# Tuning a nanobody against a Bacillus phage protein

The target, a phage protein from Bacillus or possibly one domain of it: MTRKEQFMELMKMTAIKGMTVFYFGVKMKDFPQEELIVNHVDNLDKKLEYIDKTYNDDMKHASGMVEITSFGHSLDMTTMPDDVIYEFDEEN

The starting binder, a 118-residue nanobody: QVKLEESGGGLVQAGGSLRLSCAASGRINSRYYLGWFRQTPGKERELVAAIRWRGGRTHYADSVKGRFTISRDNAKSTVYLQMNSLKPEDTAVYYCAAGDLISAERYWGPGTQVTVSS

Predicted starting complex, target first:
């Protein structure tokens, strides 16, 4: 099973399991650290469609500049670390 | 599209200070990282400091820790690099950069020269 297949399977279960947030860690070339990006489940379908179109089976962006290095979902915001990036108000 | 323009470079004596500014125009979202890279002739650009557009996370190259401070003013769409205790080895062209952590788009300013004399 590819990393992308594992990602898609896990993310699709977010709403079914009653989770209200999903997240993925990203690492950009030349910038120092993995950053955790958190989204509300209402944005799930749009975000998965975007990732499916723009990231390869190894979860690397087609440009080679960004990799999704971790992923998951959570019950709500209270279980998320303090220093995450919230994407709730962003378009795609 | 994001457009970046640096200012504040110049000539300064060793031990002195400079403050670089990077004005961004265009749409910057919460998933942007902004930062400063520097380049000397014959070498690749190297990261100096980086800051998230939202939140408080910063990062510094080991060679500048304790001497340089990156900051931002979201209302002015501007990122700053305060450079203190400058050394001749800090001489370089300094580039402001922005990157979208999801789309992988990366933007560069034209660069500003910093020259530190002994």
């Amino acid at each position: 099973m590819t990393r992308k297949e594992q990602f898609m399977e896990l993310m699709k279960m977010t709403a079914i399991k009653g989770m209200t947030v999903f997240y993925f860690g990203v690492k950009m070339k030349d910038f120092p650290q993995e950053e955790l990006i958190v989204n509300h489940v209402d944005n799930l379908d749009k975000k998965l469609e975007y990732i499916d179109k723009t990231y390869n089976d190894d979860m690397k962006h087609a440009s080679g500049m960004v990799e999704i290095t971790s992923f998951g979902h959570s019950l709500d915001m209270t279980t998320m670390p303090d220093d995450v990036i919230y994407e709730f108000d962003e378009e795609n | 599209q994001v457009k970046l323009e640096e200012s504040g470079g110049g000539l300064v004596q060793a031990g002195g200070s400079l403050r670089l500014s990077c004005a961004a125009s265009g749409r910057i979202n919460s998933r942007y990282y902004l930062g400063w890279f520097r380049q000397t002739p014959g070498k690749e650009r190297e990261l100096v400091a980086a800051i998230r557009w939202r939140g408080g996370r910063t990062h510094y190259a080991d060679s500048v820790k304790g001497r340089f401070t990156i900051s931002r003013d979201n209302a002015k769409s501007t990122v700053y690099l305060q450079m203190n205790s400058l050394k001749p080895e800090d001489t370089a062209v300094y580039y402001c950069a922005a990157g979208d952590l999801i789309s992988a788009e990366r933007y560069w300013g034209p660069g500003t020269q910093v020259t530190v004399s002994s």

The site combines hydrophobic strand residues (F24, V26, M28, I37), helix residue Y50, a loop carrying D30, F31 and P32, and acidic groups such as E35 and D83. The nanobody meets it with all three CDR loops and part of its framework.

Every structure and binding effect here is a computed prediction, and none has been measured. Residues are numbered sequentially along each chain, without an antibody numbering scheme. Each trial changes the nanobody and compares it with the working design, the best one so far.

## Trial 1: A104S

A104S, in CDR3, ranks lower than the starting design. The alanine rests against target H61 and V66, and serine keeps that packing while adding a hydrogen bond to target S63. The contacts don't explain the loss, though a hydroxyl in a snug spot may cost more to strip of water than its bond repays.

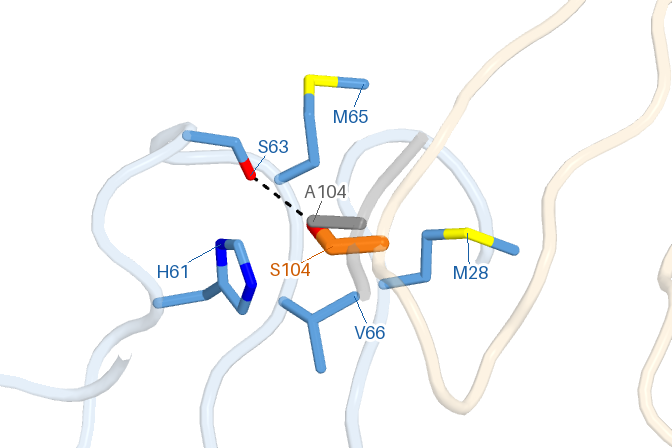
A104S near target H61, S63 and V66, with the old side chain in gray, the new one in orange and target residues in blue. Each close-up shows one of several predicted models, with close polar atoms joined by dashes; the text goes by what most predictions agree on, which may be fewer bonds.

## Trial 2: S30A and L101I

With S30A in CDR1 and L101I in CDR3, the ranking is about the same, and the working design stays. Alanine gives up serine's hydrogen bond to the backbone of target Y86. Isoleucine keeps leucine's packing against target V26, M28 and E35 and also reaches I85. Either both changes are mild or their effects cancel.

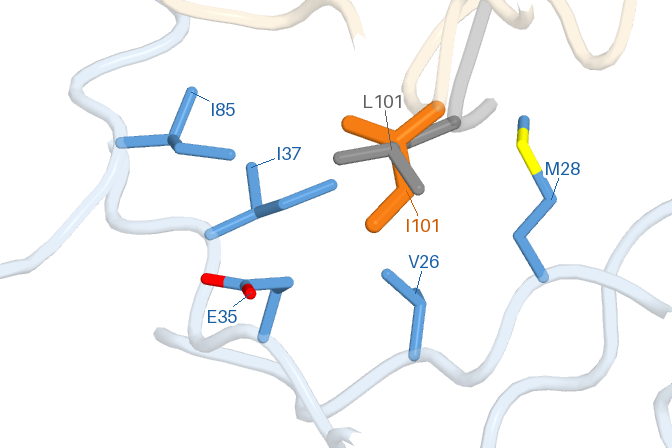
L101I among target V26, M28, E35, I37 and I85.

## Trial 3: R52Q

R52Q, in CDR2, leaves predicted affinity essentially unchanged and is not kept. Arginine forms a salt bridge with target E35, and glutamine replaces it with a neutral hydrogen bond. Both bond to the backbone of target D83 and touch I85. A long hydrogen-bond donor seems sufficient here, even without a charge.

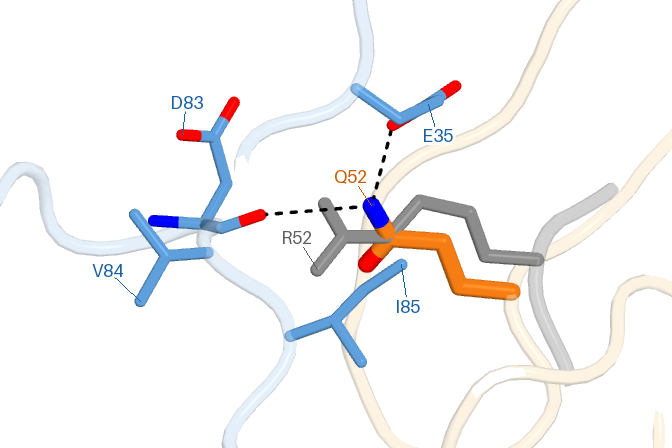
R52Q with target E35, D83, V84 and I85.

## Trial 4: S30R and H59I

The modelled interaction gets weaker with S30R and H59I. Arginine loses the bond to the target Y86 backbone and only grazes I85 to E87. In CDR2, isoleucine retains histidine's contact with target P32 and adds F31. That same backbone bond vanished without a net penalty in trial 2, so its loss alone is an unconvincing explanation.

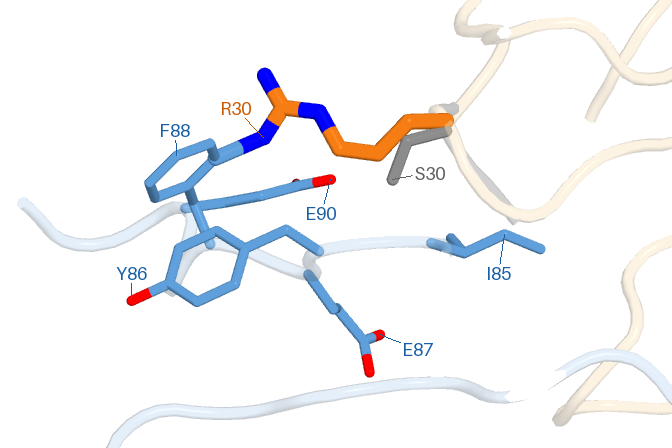
S30R beside target I85, Y86, E87, F88 and E90.

## Trial 5: D100Y

D100Y, in CDR3, ranks far worse. The aspartate hardly contacts target M28 and V66, yet with tyrosine the complex can no longer be modelled with confidence. The large ring may crowd the interface, or the aspartate may help shape the loop. A residue with little target contact can still matter.

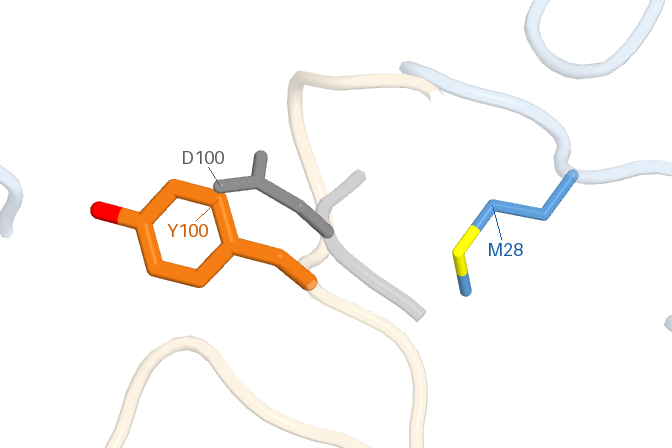
D100Y near target M28.

## Trial 6: I102G and R106M

Together, the CDR3 changes I102G and R106M are expected to reduce affinity. Isoleucine sits against target F24, I37 and Y50, with a backbone hydrogen bond to Y55. Glycine abandons all of this for a backbone bond to target K47.

Methionine keeps arginine's contact with target M65 and adds M28, but it cannot supply the salt bridge to D30 or the bond to the K29 backbone. Either set of losses could account for the drop.

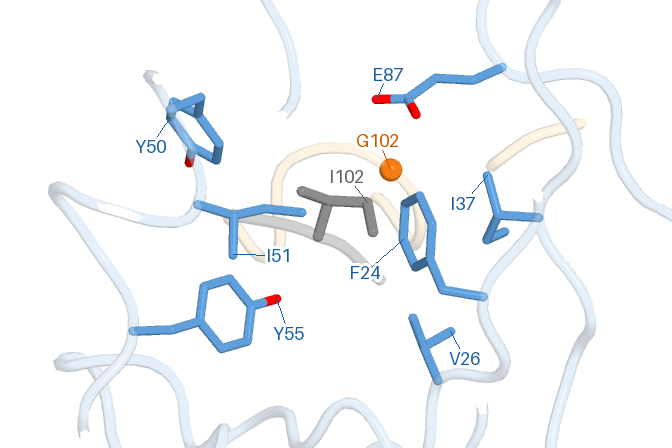
I102G amid target F24, V26, I37, Y50, I51, Y55 and E87.

## Trial 7: S30D and G35N

The CDR1 pair S30D and G35N ranks lower. Aspartate loses the bond to the target Y86 backbone and brings negative charge toward an acidic stretch. Neither glycine nor asparagine at binder position 35 contacts the target steadily, but framework residues F37 and L47 lose touch with target F31. The added side chain may disturb that packing indirectly, although the pair leaves the cause open.

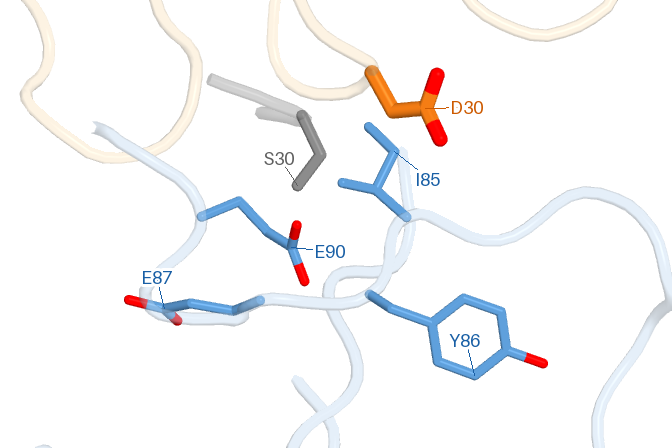
S30D next to target I85, Y86, E87 and E90.

## Trial 8: L101V and A104F

Combining L101V with A104F is expected to reduce affinity sharply. No reliable binding arrangement emerges, so the new contacts are unknown. Valine shortens the side chain lying across target V26, M28 and E35, while phenylalanine puts a ring where only a methyl group met H61 and V66. Crowding is plausible, but neither change is tested alone.

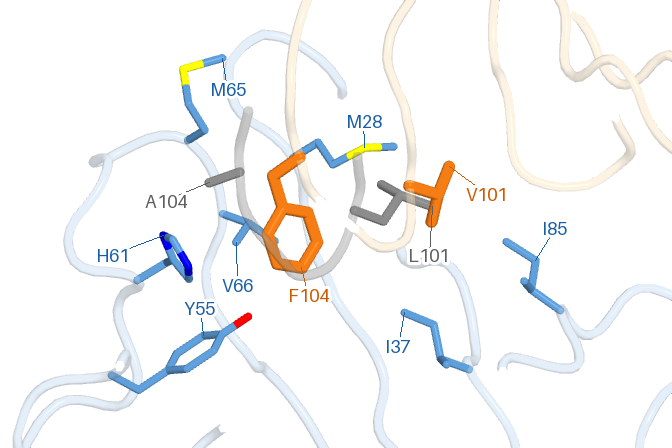
L101V and A104F with target residues including M28, H61, V66 and I85.

## Trial 9: R57Q and R106S

R57Q, in CDR2, and R106S together rank much lower. Binder R57 makes salt bridges with target E35 and D83, and R106 makes one with target D30. The replacements are neutral, and the model cannot settle on a trustworthy complex. Removing both positive charges probably costs too much against this acidic surface.

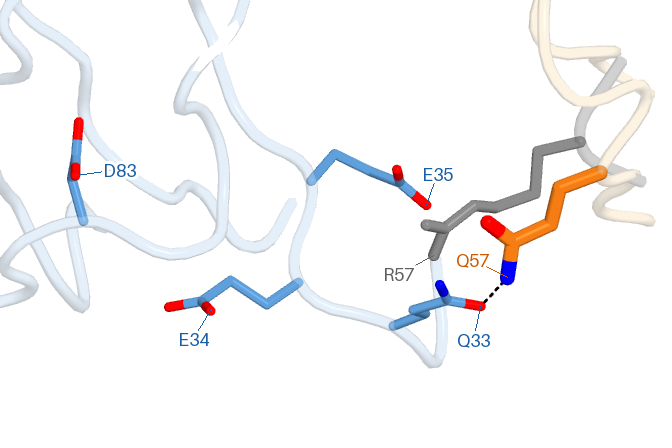
R57Q near target Q33, E34, E35 and D83.

## Trial 10: I102L and A104G

The modelled interaction gets much stronger with I102L and A104G, and this variant becomes the working design. Leucine keeps the contacts with target F24 and Y50 and the backbone bond to Y55, while trading packing against I37 for packing against Y55. Glycine gives up alanine's contacts with target H61 and V66 and only skims the surface.

Leucine's shape may suit the aromatic pocket better, and glycine may give the loop room to settle. The latter would fit the results with serine and phenylalanine at 104, but the credit belongs to the pair.

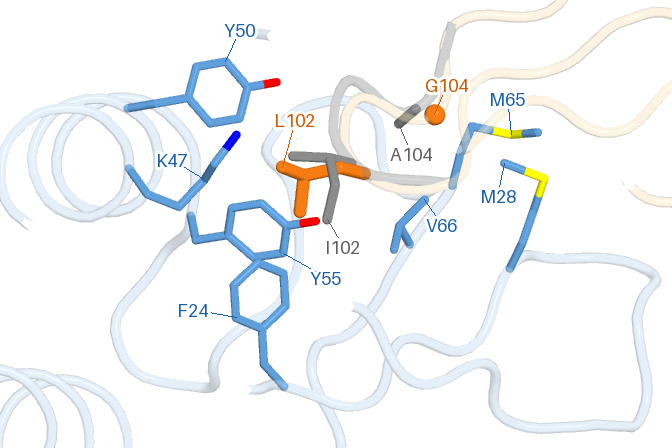
I102L and A104G with target residues including F24, Y50, Y55, M65 and V66.

## Trial 11: Y33I

Y33I, in CDR1, is expected to enhance affinity and is carried forward. In the working design, the tyrosine touches target M28 and F31, having lost its original hydrogen bond to E35 in trial 10. Isoleucine contacts target F31 and E35 instead. Nearby, binder L47 reaches target P32 and binder H59 reaches target Q33, so the smaller hydrophobic side chain may let that target loop nestle closer.

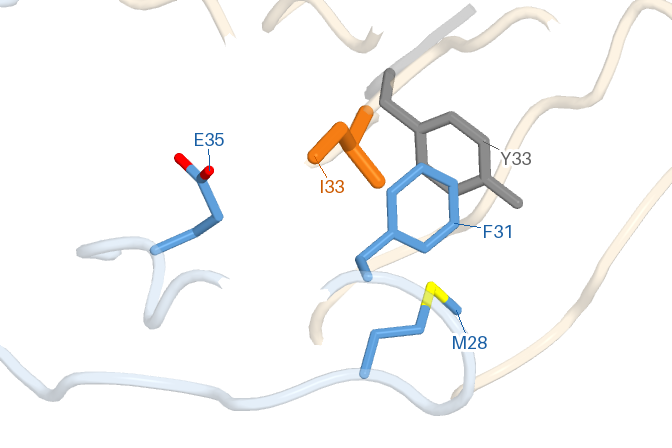
Y33I with target M28, F31 and E35.

## Trial 12: G35T

G35T ranks worse than the working design. The glycine just brushes target F31, and threonine makes no lasting target contact. Binder F37 loses target D30 and F31, and binder L47 loses target P32, even as binder R31 regains a salt bridge with target E87. Asparagine came with similar framework losses, which suggests that a side chain at 35 unsettles this packing.

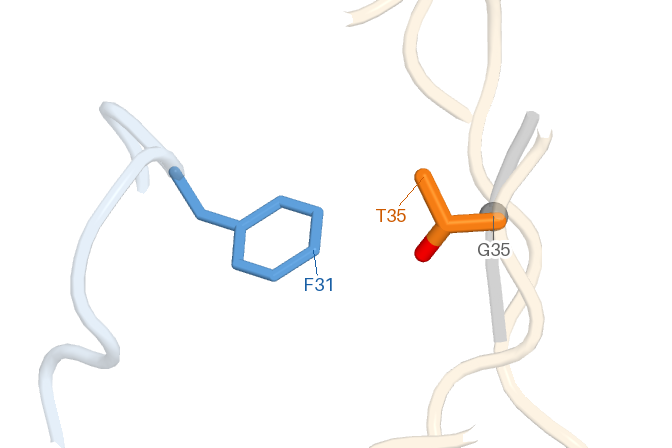
G35T near target F31.

## Trial 13: H59S

H59S makes no clear difference to the ranking and is set aside. Histidine touches target P32 and Q33 and hydrogen-bonds to Q33, whereas serine retains only the packing with Q33. The lost contacts apparently contribute little.

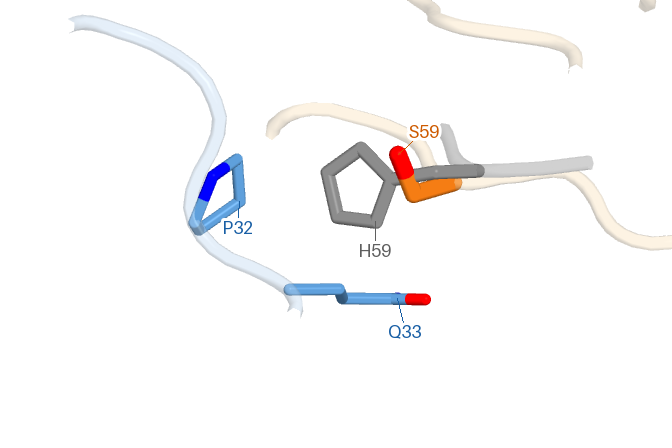
H59S beside target P32 and Q33.

## Trial 14: R54I and S103T

With R54I in CDR2 and S103T in CDR3, the modelled interaction holds about level, so neither is kept. Isoleucine finds target I85, where arginine had no consistent partner. Threonine preserves serine's backbone bond to target H61 and adds contact with Y50. Extra hydrophobic contact does not automatically raise the ranking.

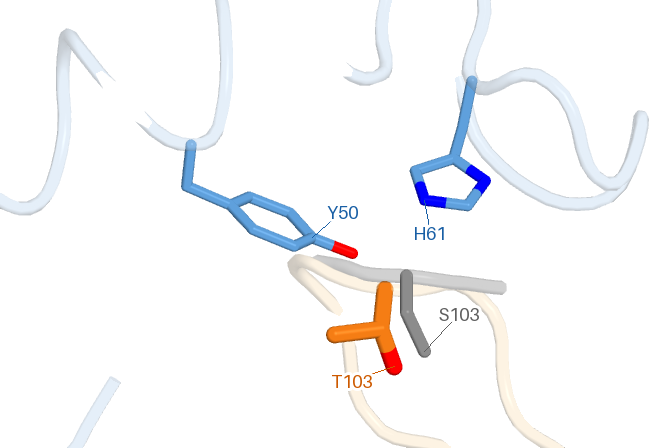
S103T with target Y50 and H61.

## Trial 15: R57W and R106K

R57W with R106K ranks far lower. Tryptophan still hydrogen-bonds to target Q33, but loses arginine's salt bridge with E35 and its bond to the E34 backbone. Lysine preserves the links to target D30 and the K29 backbone, along with packing against F31 and M65. The contacts therefore point toward position 57, though lysine cannot be cleared without a separate test.

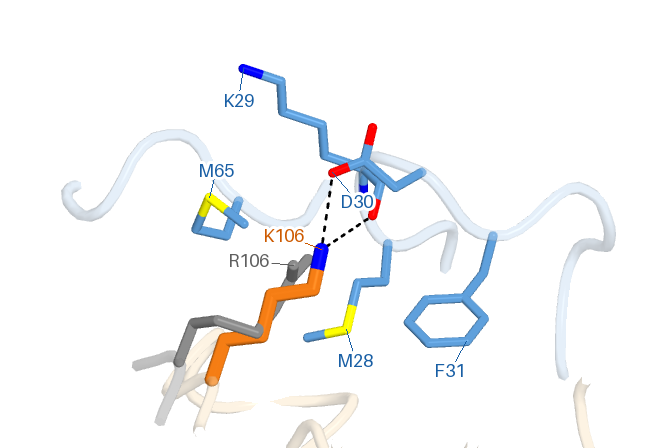
R106K among target M28, K29, D30, F31 and M65.

## Trial 16: N29F and E105D

N29F in CDR1 and E105D in CDR3 rank higher, giving a new working design. Asparagine has no stable target contact by this stage, while phenylalanine lies against target E91. Neighboring binder S30 gains hydrogen bonds to that glutamate, and binder R31 gains packing with target E87. Position 105 stays acidic and only grazes target M28. A better-seated CDR1 is the likelier explanation, but the shorter acid may contribute too.

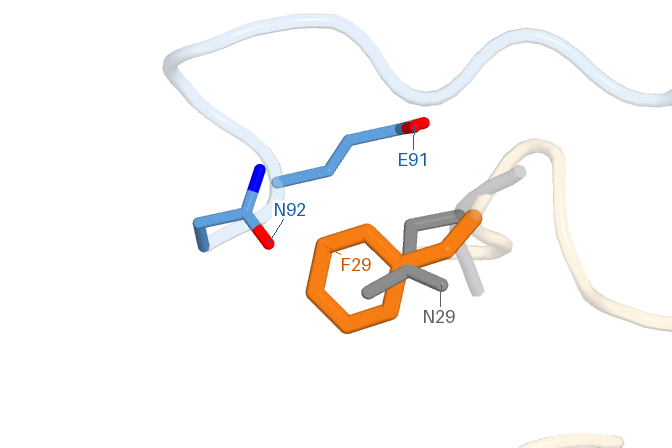
N29F beside target E91 and N92.

## Trial 17: R57N and R106D

Predicted affinity falls steeply with R57N and R106D, and no dependable complex can be modelled. Asparagine removes the charge that paired with target E35 and D83. Aspartate puts a negative charge where arginine paired with target D30, inviting repulsion. As in trial 9, the design seems unable to spare both positive charges.

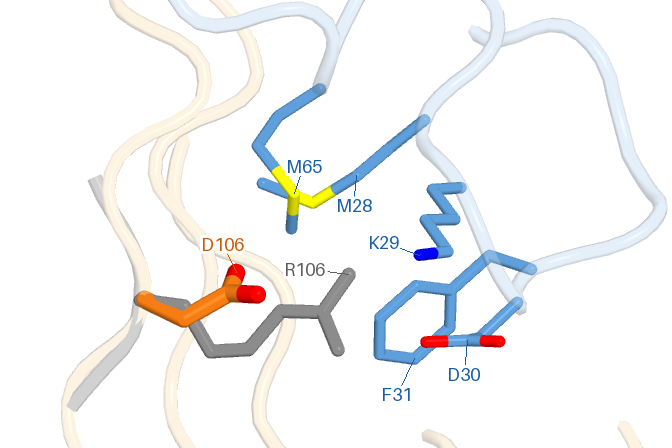
R106D laid onto the earlier design's pose, near target M28, K29, D30, F31 and M65.

## Trial 18: S30G and D105Y

The modelled interaction gets much weaker with S30G and D105Y. Serine bonds to target E91 through both side chain and backbone, while glycine makes only a backbone bond to E90. Binder R31 also loses its bond to the target E91 backbone. Tyrosine contacts target M28 more firmly than aspartate did. A loosened CDR1, a bulky ring in CDR3 or both could be responsible.

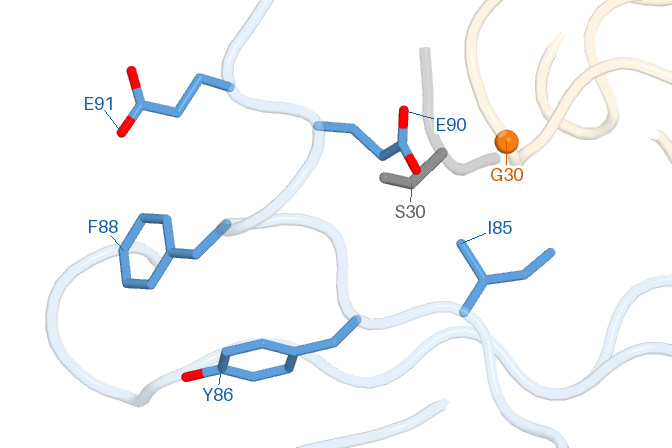
S30G near target I85, Y86, F88, E90 and E91.

## Trial 19: R106H

R106H ranks worse. Histidine keeps contact with target M65 and adds M28, but loses the salt bridge with D30 and the bond to the K29 backbone, just as methionine did. Because this change stands alone, it is the clearest evidence that the position benefits from a long, positive side chain.

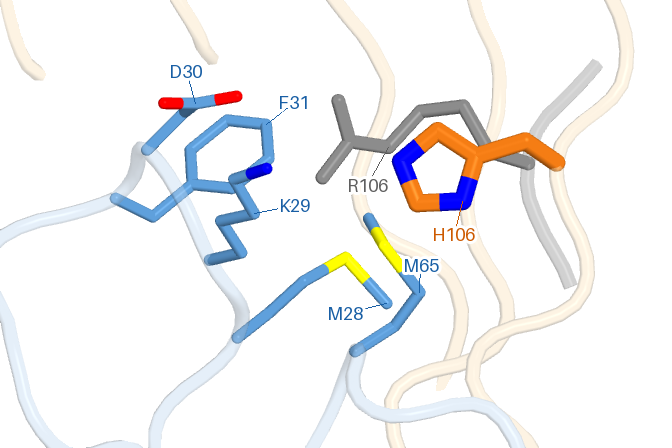
R106H with target M28, K29, D30, F31 and M65.

## What the target wants

The best design overall comes from trial 16. It carries N29F, Y33I, I102L, A104G and E105D, ranks far above the start and has a confidently predicted interface.

Its sequence: QVKLEESGGGLVQAGGSLRLSCAASGRIFSRYILGWFRQTPGKERELVAAIRWRGGRTHYADSVKGRFTISRDNAKSTVYLQMNSLKPEDTAVYYCAAGDLLSGDRYWGPGTQVTVSS

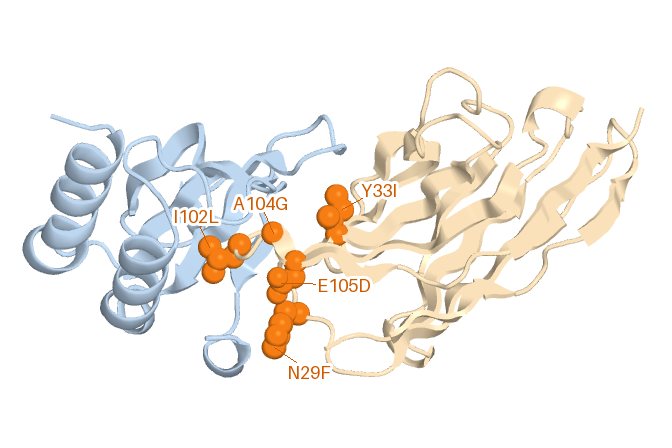
The final complex, with the target in pale blue, the binder in pale orange and side chains that differ from the start as orange spheres.

The predictions favor a hydrophobic CDR3 tip. Binder L101 covers target V26 and M28, and L102 fills the pocket of target F24, K47, Y50, I51 and Y55. Backbone bonds from binder 102 and 103 reach target Y55 and H61. Leucine at 102 does best alongside glycine at 104.

Around that tip, they favor long positive side chains: binder R106 for target D30, and binder R57 for target E35 and D83, although 57 is only ever changed together with 106. Binder positions 52 and 59 are more forgiving, accepting glutamine and serine respectively.

Target F31 is best served by isoleucine at binder 33, with binder F37, L47 and A50 around it and glycine kept at 35. The favored CDR1 also places F29 and S30 against target E91.

The predictions argue against tyrosine at binder 100, a side chain at 35, anything larger than alanine at 104, and removing the charges at 57 and 106. Charged residues at 30 and tyrosine at 105 also look risky, though they appear only in paired changes.